User: A phenylalanine on one of the target's helices marks this site, beside a loop carrying valine, serine, lysine and leucine. The target is 2-amino-4-hydroxy-6-hydroxymethyldihydropteridine pyrophosphokinase from Desulfomonile tiedjei, and the design is a 64-residue minibinder.

Target: MTDKVYIGFGSNLGIRELKFEEALHELNRAHGIAIKTYSRLYETDPVDLSDDGPKFLNAVIELETSLSPRELMESLKAVEIKLGKSPRHRSDQSRHIDLDLLLYGDLVIREDNLNIPHPRMHKRGFVLVPLAEIAPETVHPVSKLTIRELAAFIAPEELGTIRALGAESNRQ

Starting design: DDELARELRKLARLLLKARAKDPRAREEFKKLAKEIEKKFGPEGKAAVDIFKDYFDDDDDDDDR

Modelled complex:
Amino acid sequence: MTDKVYIGFGSNLGIRELKFEEALHELNRAHGIAIKTYSRLYETDPVDLSDDGPKFLNAVIELETSLSPRELMESLKAVEIKLGKSPRHRSDQSRHIDLDLLLYGDLVIREDNLNIPHPRMHKRGFVLVPLAEIAPETVHPVSKLTIRELAAFIAPEELGTIRALGAESNRQ
Amino acid sequence: DDELARELRKLARLLLKARAKDPRAREEFKKLAKEIEKKFGPEGKAAVDIFKDYFDDDDDDDDR
């Protein structure tokens, strides 16, 4: 295991905490993948569309891997399929998860269906907020800014729609 | 790399000012962006393109 890798998790299903736990379990069992840490789950409000879609849950997972970037991408797709990336049941009402490759060490790759850093992560509060929780000092290899610095560009209105899940319990 | 990072941090500060509706900051951003692209070649251009994305008015998340 030689490279730090960051994966974005997303789910729009009702009980998304179970999907996150299932995703962690499947990734930890996959060949050549070791989970190192992960963020809390974050909830975002639905986008302003004509239908009331379910709220999104997002998180970021830190892995170490011996897989190449393309091998890792294929493993992530396999986990997505296993955990319900299916267009079934009222075709627009997907019961699925997304596992997005965000960063693979300091690599910069621009190939068909493989782009690292993820080409839109710098604009996405639902990526940058959980990523900054676990890796605020990691450098985005194209912008040369840390994740904390990139998160500062997200509009305050957008940040206000992103809330960490979980109880803030008093420590003894 | 340290020099590119320092210039990009200057660009980032101009971006924040421009988002606060400072019209001079937008022009300074454009000028510095061109200087970075010229000095640092393809690496500079790729970095500048990241920051230019923040001037588009579509903050969409269409592949979410």
């Amino acid at each position: 295991m030689t490279d730090k890798v960051y994966i974005g998790f997303g789910s729009n299903l009702g009980i998304r905490e179970l999907k996150f736990e299932e995703a962690l379990h499947e990734l930890n069992r996959a060949h050549g993948i070791a989970i190192k840490t992960y963020s809390r789950l974050y909830e975002t409000d639905p986008v302003d569309l004509s239908d009331d879609g379910p709220k999104f849950l997002n998180a970021v997972i830190e892995l170490e891997t011996s897989l190449s970037p393309r091998e890792l991408m294929e493993s992530l797709k396999a986990v997505e399929i296993k955990l319900g990336k299916s267009p079934r049941h009222r075709s627009d009402q997907s019961r699925h998860i997304d596992l997005d490759l965000l960063l693979y060490g300091d690599l910069v790759i621009r190939e068909d269906n493989l782009n690292i850093p993820h080409p839109r992560m710098h604009k996405r509060g639902f990526v940058l907020v959980p990523l900054a929780e676990i890796a605020p000092e990691t450098v985005h290899p194209v912008s040369k800014l840390t994740i904390r610095e990139l998160a500062a560009f997200i509009a305050p209105e957008e940040l206000g729609t992103i809330r960490a899940l979980g109880a803030e319990s008093n420590r003894q | 790399d340290d020099e590119l990072a320092r210039e990009l941090r200057k660009l980032a500060r101009l971006l924040l000012k421009a988002r606060a509706k400072d019209p001079r900051a937008r022009e300074e951003f454009k000028k510095l962006a061109k200087e970075i692209e010229k000095k640092f070649g393809p690496e500079g251009k790729a970095a500048v393109d990241i920051f230019k994305d923040y001037f588009d008015d579509d903050d969409d998340d269409d592949d979410r």

How do they meet?

Expert: The binder's first and third helices lie against the target's Phe153, its loop from His140 to Leu145, and its His122 and Lys123. Every structure and binding outcome here is predicted, not measured.

User: The first candidate is E43Q. Binder Glu43, in the third helix, forms a salt bridge with target Lys144. Is predicted binding tightened or loosened?

Expert: Seemingly neither, so the starting design stays. Gln43 only grazes the lysine, and some binder contacts with target Phe153 and Lys123 also drop away. The salt bridge appears dispensable.

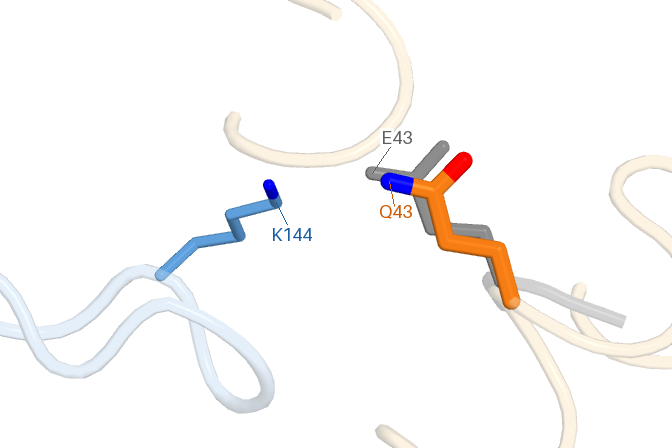
E43Q beside target Lys144, with the old side chain gray, the new one orange and the target residue blue. These views use one predicted model apiece and draw its polar contacts as dashes; the text goes by what most predictions agree on, which may be fewer bonds.

User: Binder Asp61, in the acidic tail, has no lasting contact with the target. Is binding gained or reduced with D61Y?

Expert: Neither; it is predicted to be about unchanged, and the swap is not kept. Tyr61 finds no steady partner either. The salt bridge from binder Asp63 to target Arg120 and some third-helix packing disappear at no evident cost.

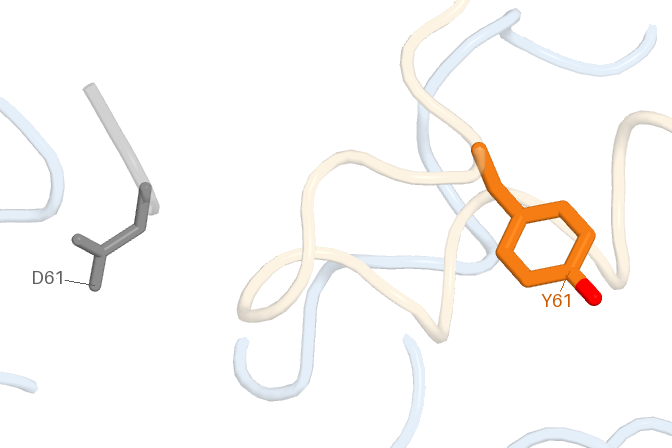
D61Y, with the old binder laid onto the new pose and no target residue near enough to draw.

User: Binder Leu8, in the first helix, rests against target Lys144. What is the expected outcome of L8F?

Expert: Likely much impaired relative to the starting design. The binder can no longer be placed on the target with confidence. A rigid aromatic ring may be too bulky where leucine fits against the loop.

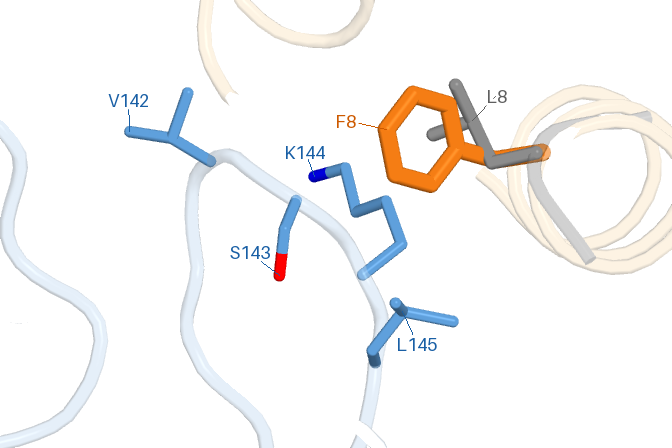
L8F beside target Val142, Ser143, Lys144 and Leu145.

User: Binder Leu16, further along that helix, lies against target Phe153. Does L16G tighten or loosen binding?

Expert: It tightens it, by the look of the prediction, making this the best design so far. Gly16 hardly reaches the ring, while binder Ala12 gains contact with target Leu145. Binder Ile50, Phe51 and Tyr54 lose touch with target His140, Phe153 and Lys123, respectively. Glycine usually destabilizes helices, so perhaps removing leucine compensates by letting this one settle differently.

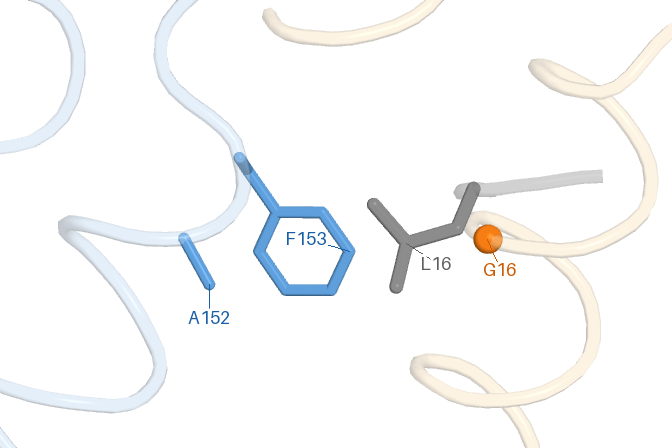
L16G beside target Ala152 and Phe153.

User: Binder Ile50, in the third helix, nestles among target His122, Val142 and Ser143. Is binding gained or reduced when I50Q is added?

Expert: Sharply reduced in the prediction, with no reliable bound arrangement. Glutamine's polar amide is probably a poor substitute for a branched hydrocarbon in this spot.

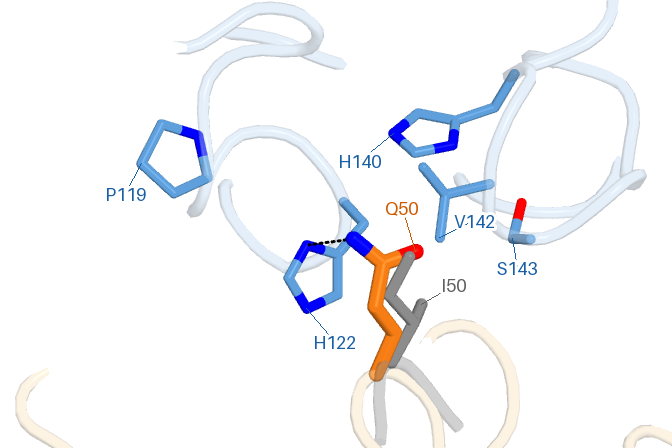
I50Q among target Pro119, His122, His140, Val142 and Ser143.

User: Binder Leu15, in the first helix, leans on target Phe153. What is expected of L15R?

Expert: Binding is expected to be far weaker than for the best design so far, and the binder's placement becomes uncertain. Arginine can stack on aromatic rings, but here its length and charge may spoil a close hydrophobic fit.

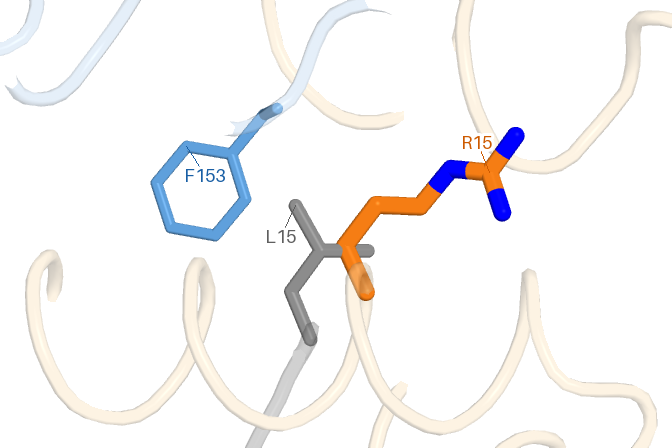
L15R beside target Phe153.

User: L15F puts an aromatic ring in place of the same binder leucine, next to target Phe153. Is binding tightened or loosened?

Expert: Greatly loosened, going by the prediction, and again no convincing pose emerges. Since both a charged and a nonpolar replacement fare badly, leucine's size and shape probably matter, and hydrophobicity alone is not enough.

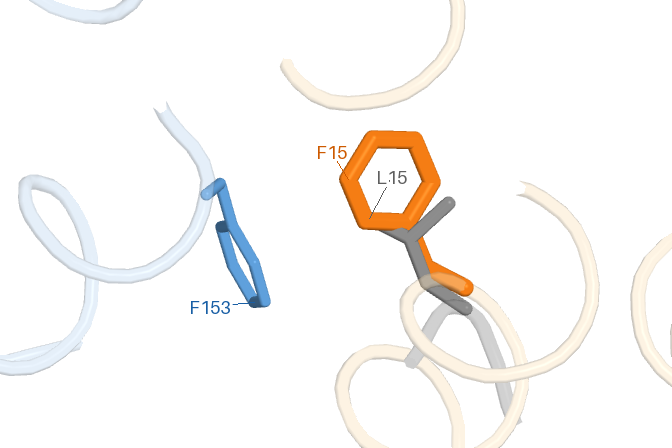
L15F beside target Phe153.

User: Binder Leu4, early in the first helix, now only brushes target Lys144. Is binding gained or reduced with L4V?

Expert: Predicted binding is reduced, by a wide margin. Val4 brushes the lysine too, but binder Ala5 loses its contact with it. That small change hardly explains so large an effect; valine's lower preference for helices may contribute.

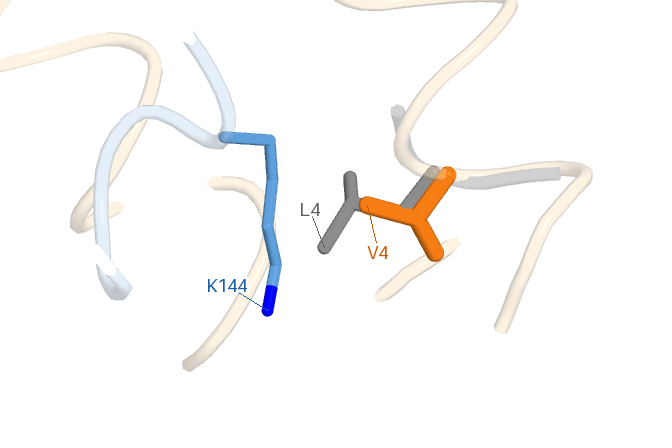
L4V beside target Lys144.

User: Binder Gly16 scarcely reaches target Phe153. What is the expected outcome of G16K?

Expert: Likely improved, and this candidate becomes the best design so far. Lys16 lies against the target's ring. Lysine suits a helix better than glycine, and its flexible chain may fit beside the ring more easily than the original branched leucine.

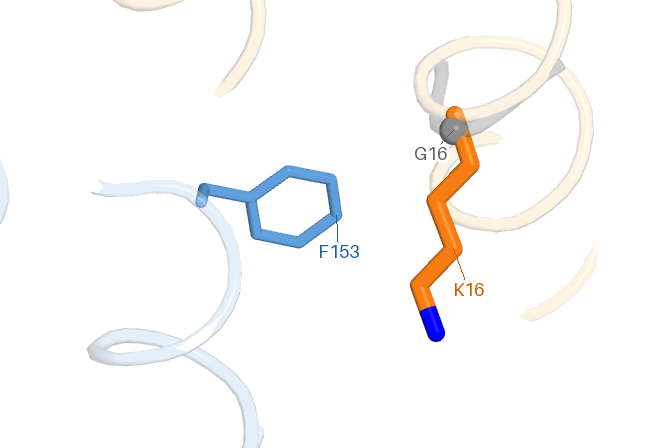
G16K beside target Phe153.

User: Binder Lys45, in the third helix, makes no consistent target contact. With K45E, is binding tightened or loosened?

Expert: Seemingly neither, as modelled, so Lys45 stays. Glu45 also has no steady partner on the target, which probably explains why reversing the charge matters so little.

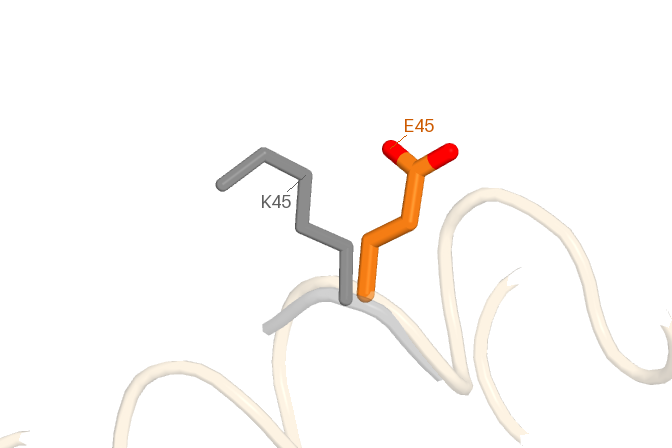
K45E, with no target residue near enough to draw.

User: I50V shortens the binder isoleucine that touches target His122, Val142 and Ser143. Is binding gained or reduced?

Expert: Reduced, the prediction says. Val50 keeps target His122 and Ser143 but loses Val142, while binder Leu8 picks up target Ser143. Valine is still branched and nonpolar, but being one carbon smaller, it seems to underfill the space.

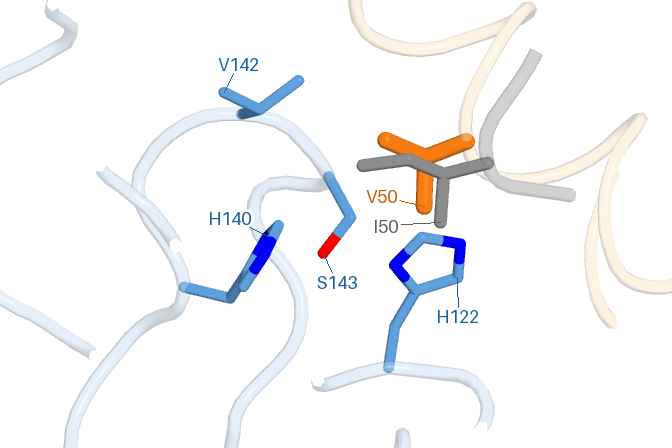
I50V among target His122, His140, Val142 and Ser143.

User: What is expected of I50Q now that the binder carries Lys16, with Ile50 touching those same target residues?

Expert: Predicted binding is much impaired here too. This time there is a pose to inspect, and Gln50 retains only target His122. Binder Ala5, Ala47 and Tyr54 lose target Lys144, Val142 and Leu150, respectively, suggesting that a poor fit here unsettles both helices.

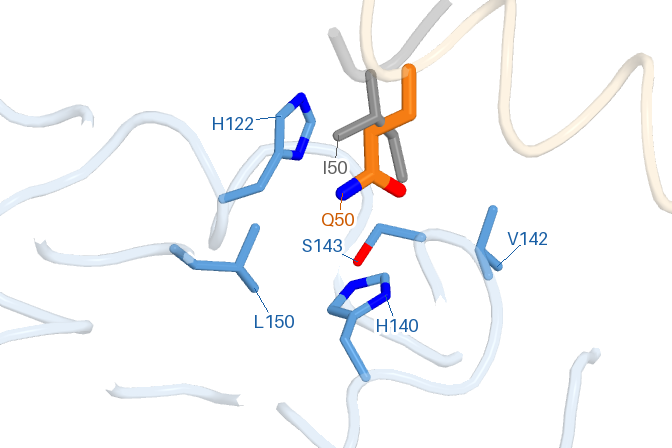
I50Q among target His122, His140, Val142, Ser143 and Leu150.

User: Binder Phe51, next along the third helix, presses against target Ser143 and Leu145. With F51A, is binding tightened or loosened?

Expert: Severely loosened, by the look of the prediction. Ala51 has no lasting hold on the target, and binder Ala5 and Ala47 part from target Lys144 and Val142, respectively. A methyl group cannot span the distance that the ring does, so the swap probably leaves a gap against the target's loop.

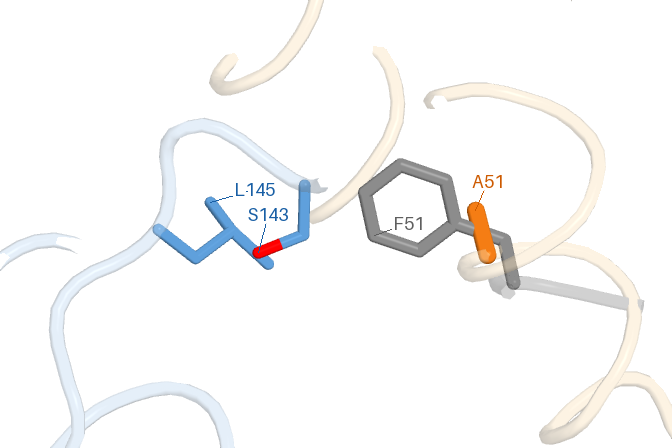
F51A beside target Ser143 and Leu145.

User: I50D puts a negative charge where binder Ile50 meets target His122, Val142 and Ser143. Is binding gained or reduced?

Expert: Heavily reduced in the prediction, which gives no trustworthy placement. Aspartate is short, and taking its carboxylate out of water probably costs more than the target's nearby histidines can repay.

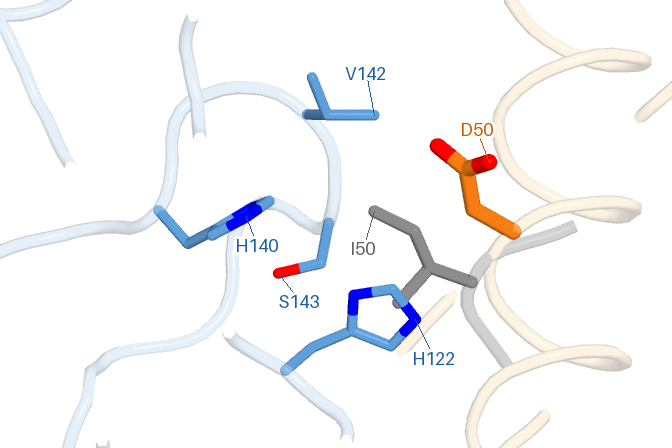
I50D among target His122, His140, Val142 and Ser143, with the variant laid onto the earlier design's pose.

User: Binder Asp60 sits in the tail, without a regular partner on the target. What is the expected outcome of D60A?

Expert: Likely comparable to the best design so far, so Asp60 stays. Ala60 makes no persistent contact either. As at position 61, a single charge in this run of aspartates seems to count for little.

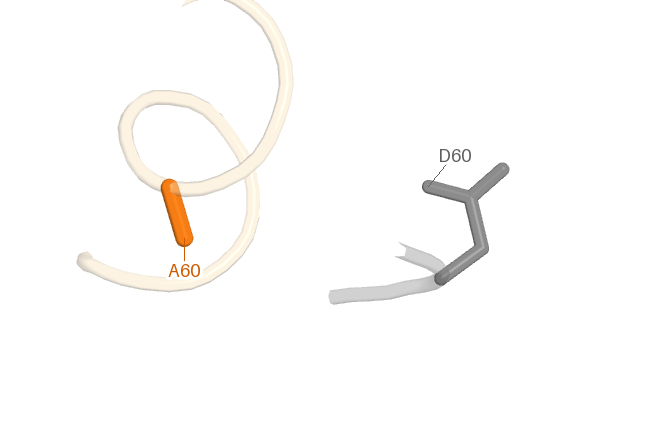
D60A, with the old binder laid onto the new pose and no target residue near enough to draw.

User: I50T places threonine where the binder's isoleucine lies against target His122, Val142 and Ser143. Is binding tightened or loosened?

Expert: Loosened a great deal, as modelled. Thr50 still meets target His122 and Val142 but loses Ser143. Binder Arg19 also stops packing against target Phe153, and binder Tyr54 against target Leu150. Threonine is shaped much like valine, with a hydroxyl in place of a methyl, so its larger setback suggests that polarity carries a cost here beyond that of reduced size.

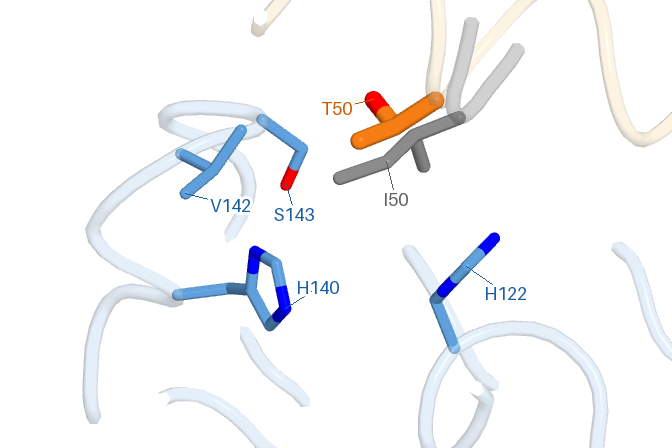
I50T among target His122, His140, Val142 and Ser143.

User: Binder Leu8 still rests on target Lys144 in the design carrying Lys16. Is binding gained or reduced with L8F in this setting?

Expert: Predicted binding is greatly reduced, and no dependable pose is found. The result matches that on the starting design, which supports the idea that this position has too little room for a ring, whether leucine or lysine occupies position 16.

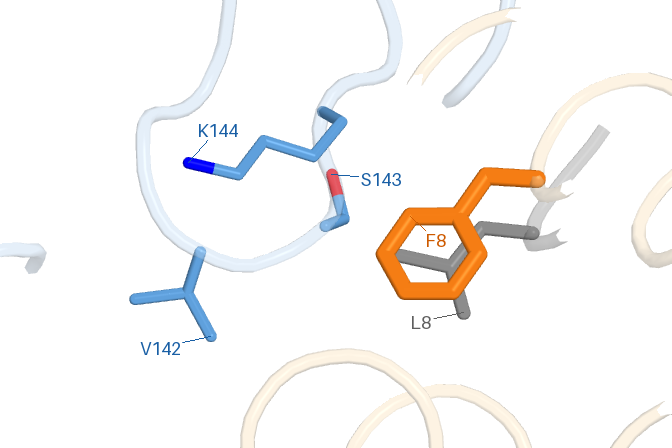
L8F beside target Val142, Ser143 and Lys144.

User: Binder Arg19, late in the first helix, lies against target Phe153 and hydrogen-bonds to its backbone. What is the expected outcome of R19Q?

Expert: Likely improved, and the swap joins Lys16 in the best design so far. Gln19 keeps both the hydrogen bond and the packing, while binder Tyr54 loses contact with target Leu150. The contacts alone do not explain the gain. Possibly the shorter, neutral glutamine does the same job with less flexibility to give up.

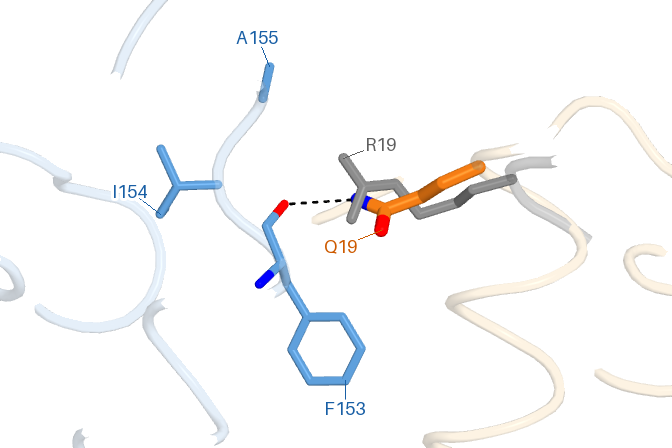
R19Q beside target Phe153, Ile154 and Ala155.

User: Binder Tyr54, in the third helix, touches target His122 and Phe153 and hydrogen-bonds to the backbone of that histidine. With Y54I, is binding tightened or loosened?

Expert: Seemingly neither, going by the prediction, so Tyr54 stays. Ile54 keeps contact with target Phe153 but gives up both interactions with His122, and binder Gln19 no longer packs against Phe153. The tyrosine's hydrogen bond appears to be optional, at least when another sizeable nonpolar side chain takes its place.

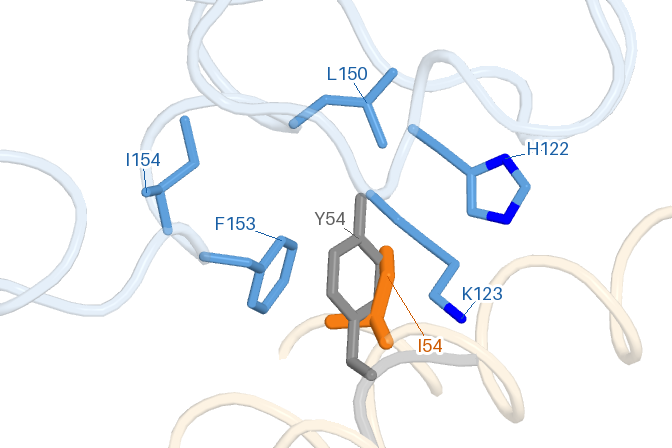
Y54I among target His122, Lys123, Leu150, Phe153 and Ile154.

User: Which design comes out best overall?

Expert: The one carrying L16K+R19Q, with position 16 reaching lysine by way of glycine. It is predicted to bind far better than the starting design, and its interface is modelled with confidence.

Final design: DDELARELRKLARLLKKAQAKDPRAREEFKKLAKEIEKKFGPEGKAAVDIFKDYFDDDDDDDDR

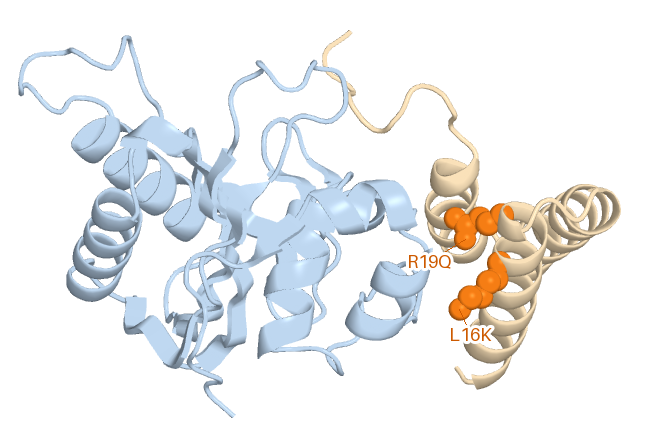
The whole final complex, with the target pale blue, the binder pale orange and the side chains changed by L16K+R19Q as orange spheres.

User: What does this target want from a binder?

Expert: The predictions favor closely fitted nonpolar side chains on two helices, covering the target's Val142 to Leu145 loop, His122 and Phe153. On the binder's third helix, that means isoleucine at position 50, where valine falls short and polar or charged residues do far worse, and a large side chain such as phenylalanine at 51. On the first helix, it means leucine at 8 against target Lys144 and at 15 against target Phe153. Phenylalanine is best avoided at both, as is arginine at 15. Leucine is also much preferred to valine at binder position 4, despite its slight contact.

Around target Phe153, the predictions favor glutamine over arginine at binder position 19 for the backbone hydrogen bond, and lysine over glycine or leucine at 16. Lys16 is not among the final design's steady contacts, so its benefit may not come from packing alone.

There is more freedom at binder positions 43, 45, 60 and 61, where the swaps tried make little difference, and at 54, where isoleucine serves about as well as tyrosine. The final interface also includes binder Ala5 and Ala12, the salt bridge from binder Arg9 to target Glu149, and the hydrogen bond from binder Asp53 to target His122, but no candidate changes those residues, so their importance remains open.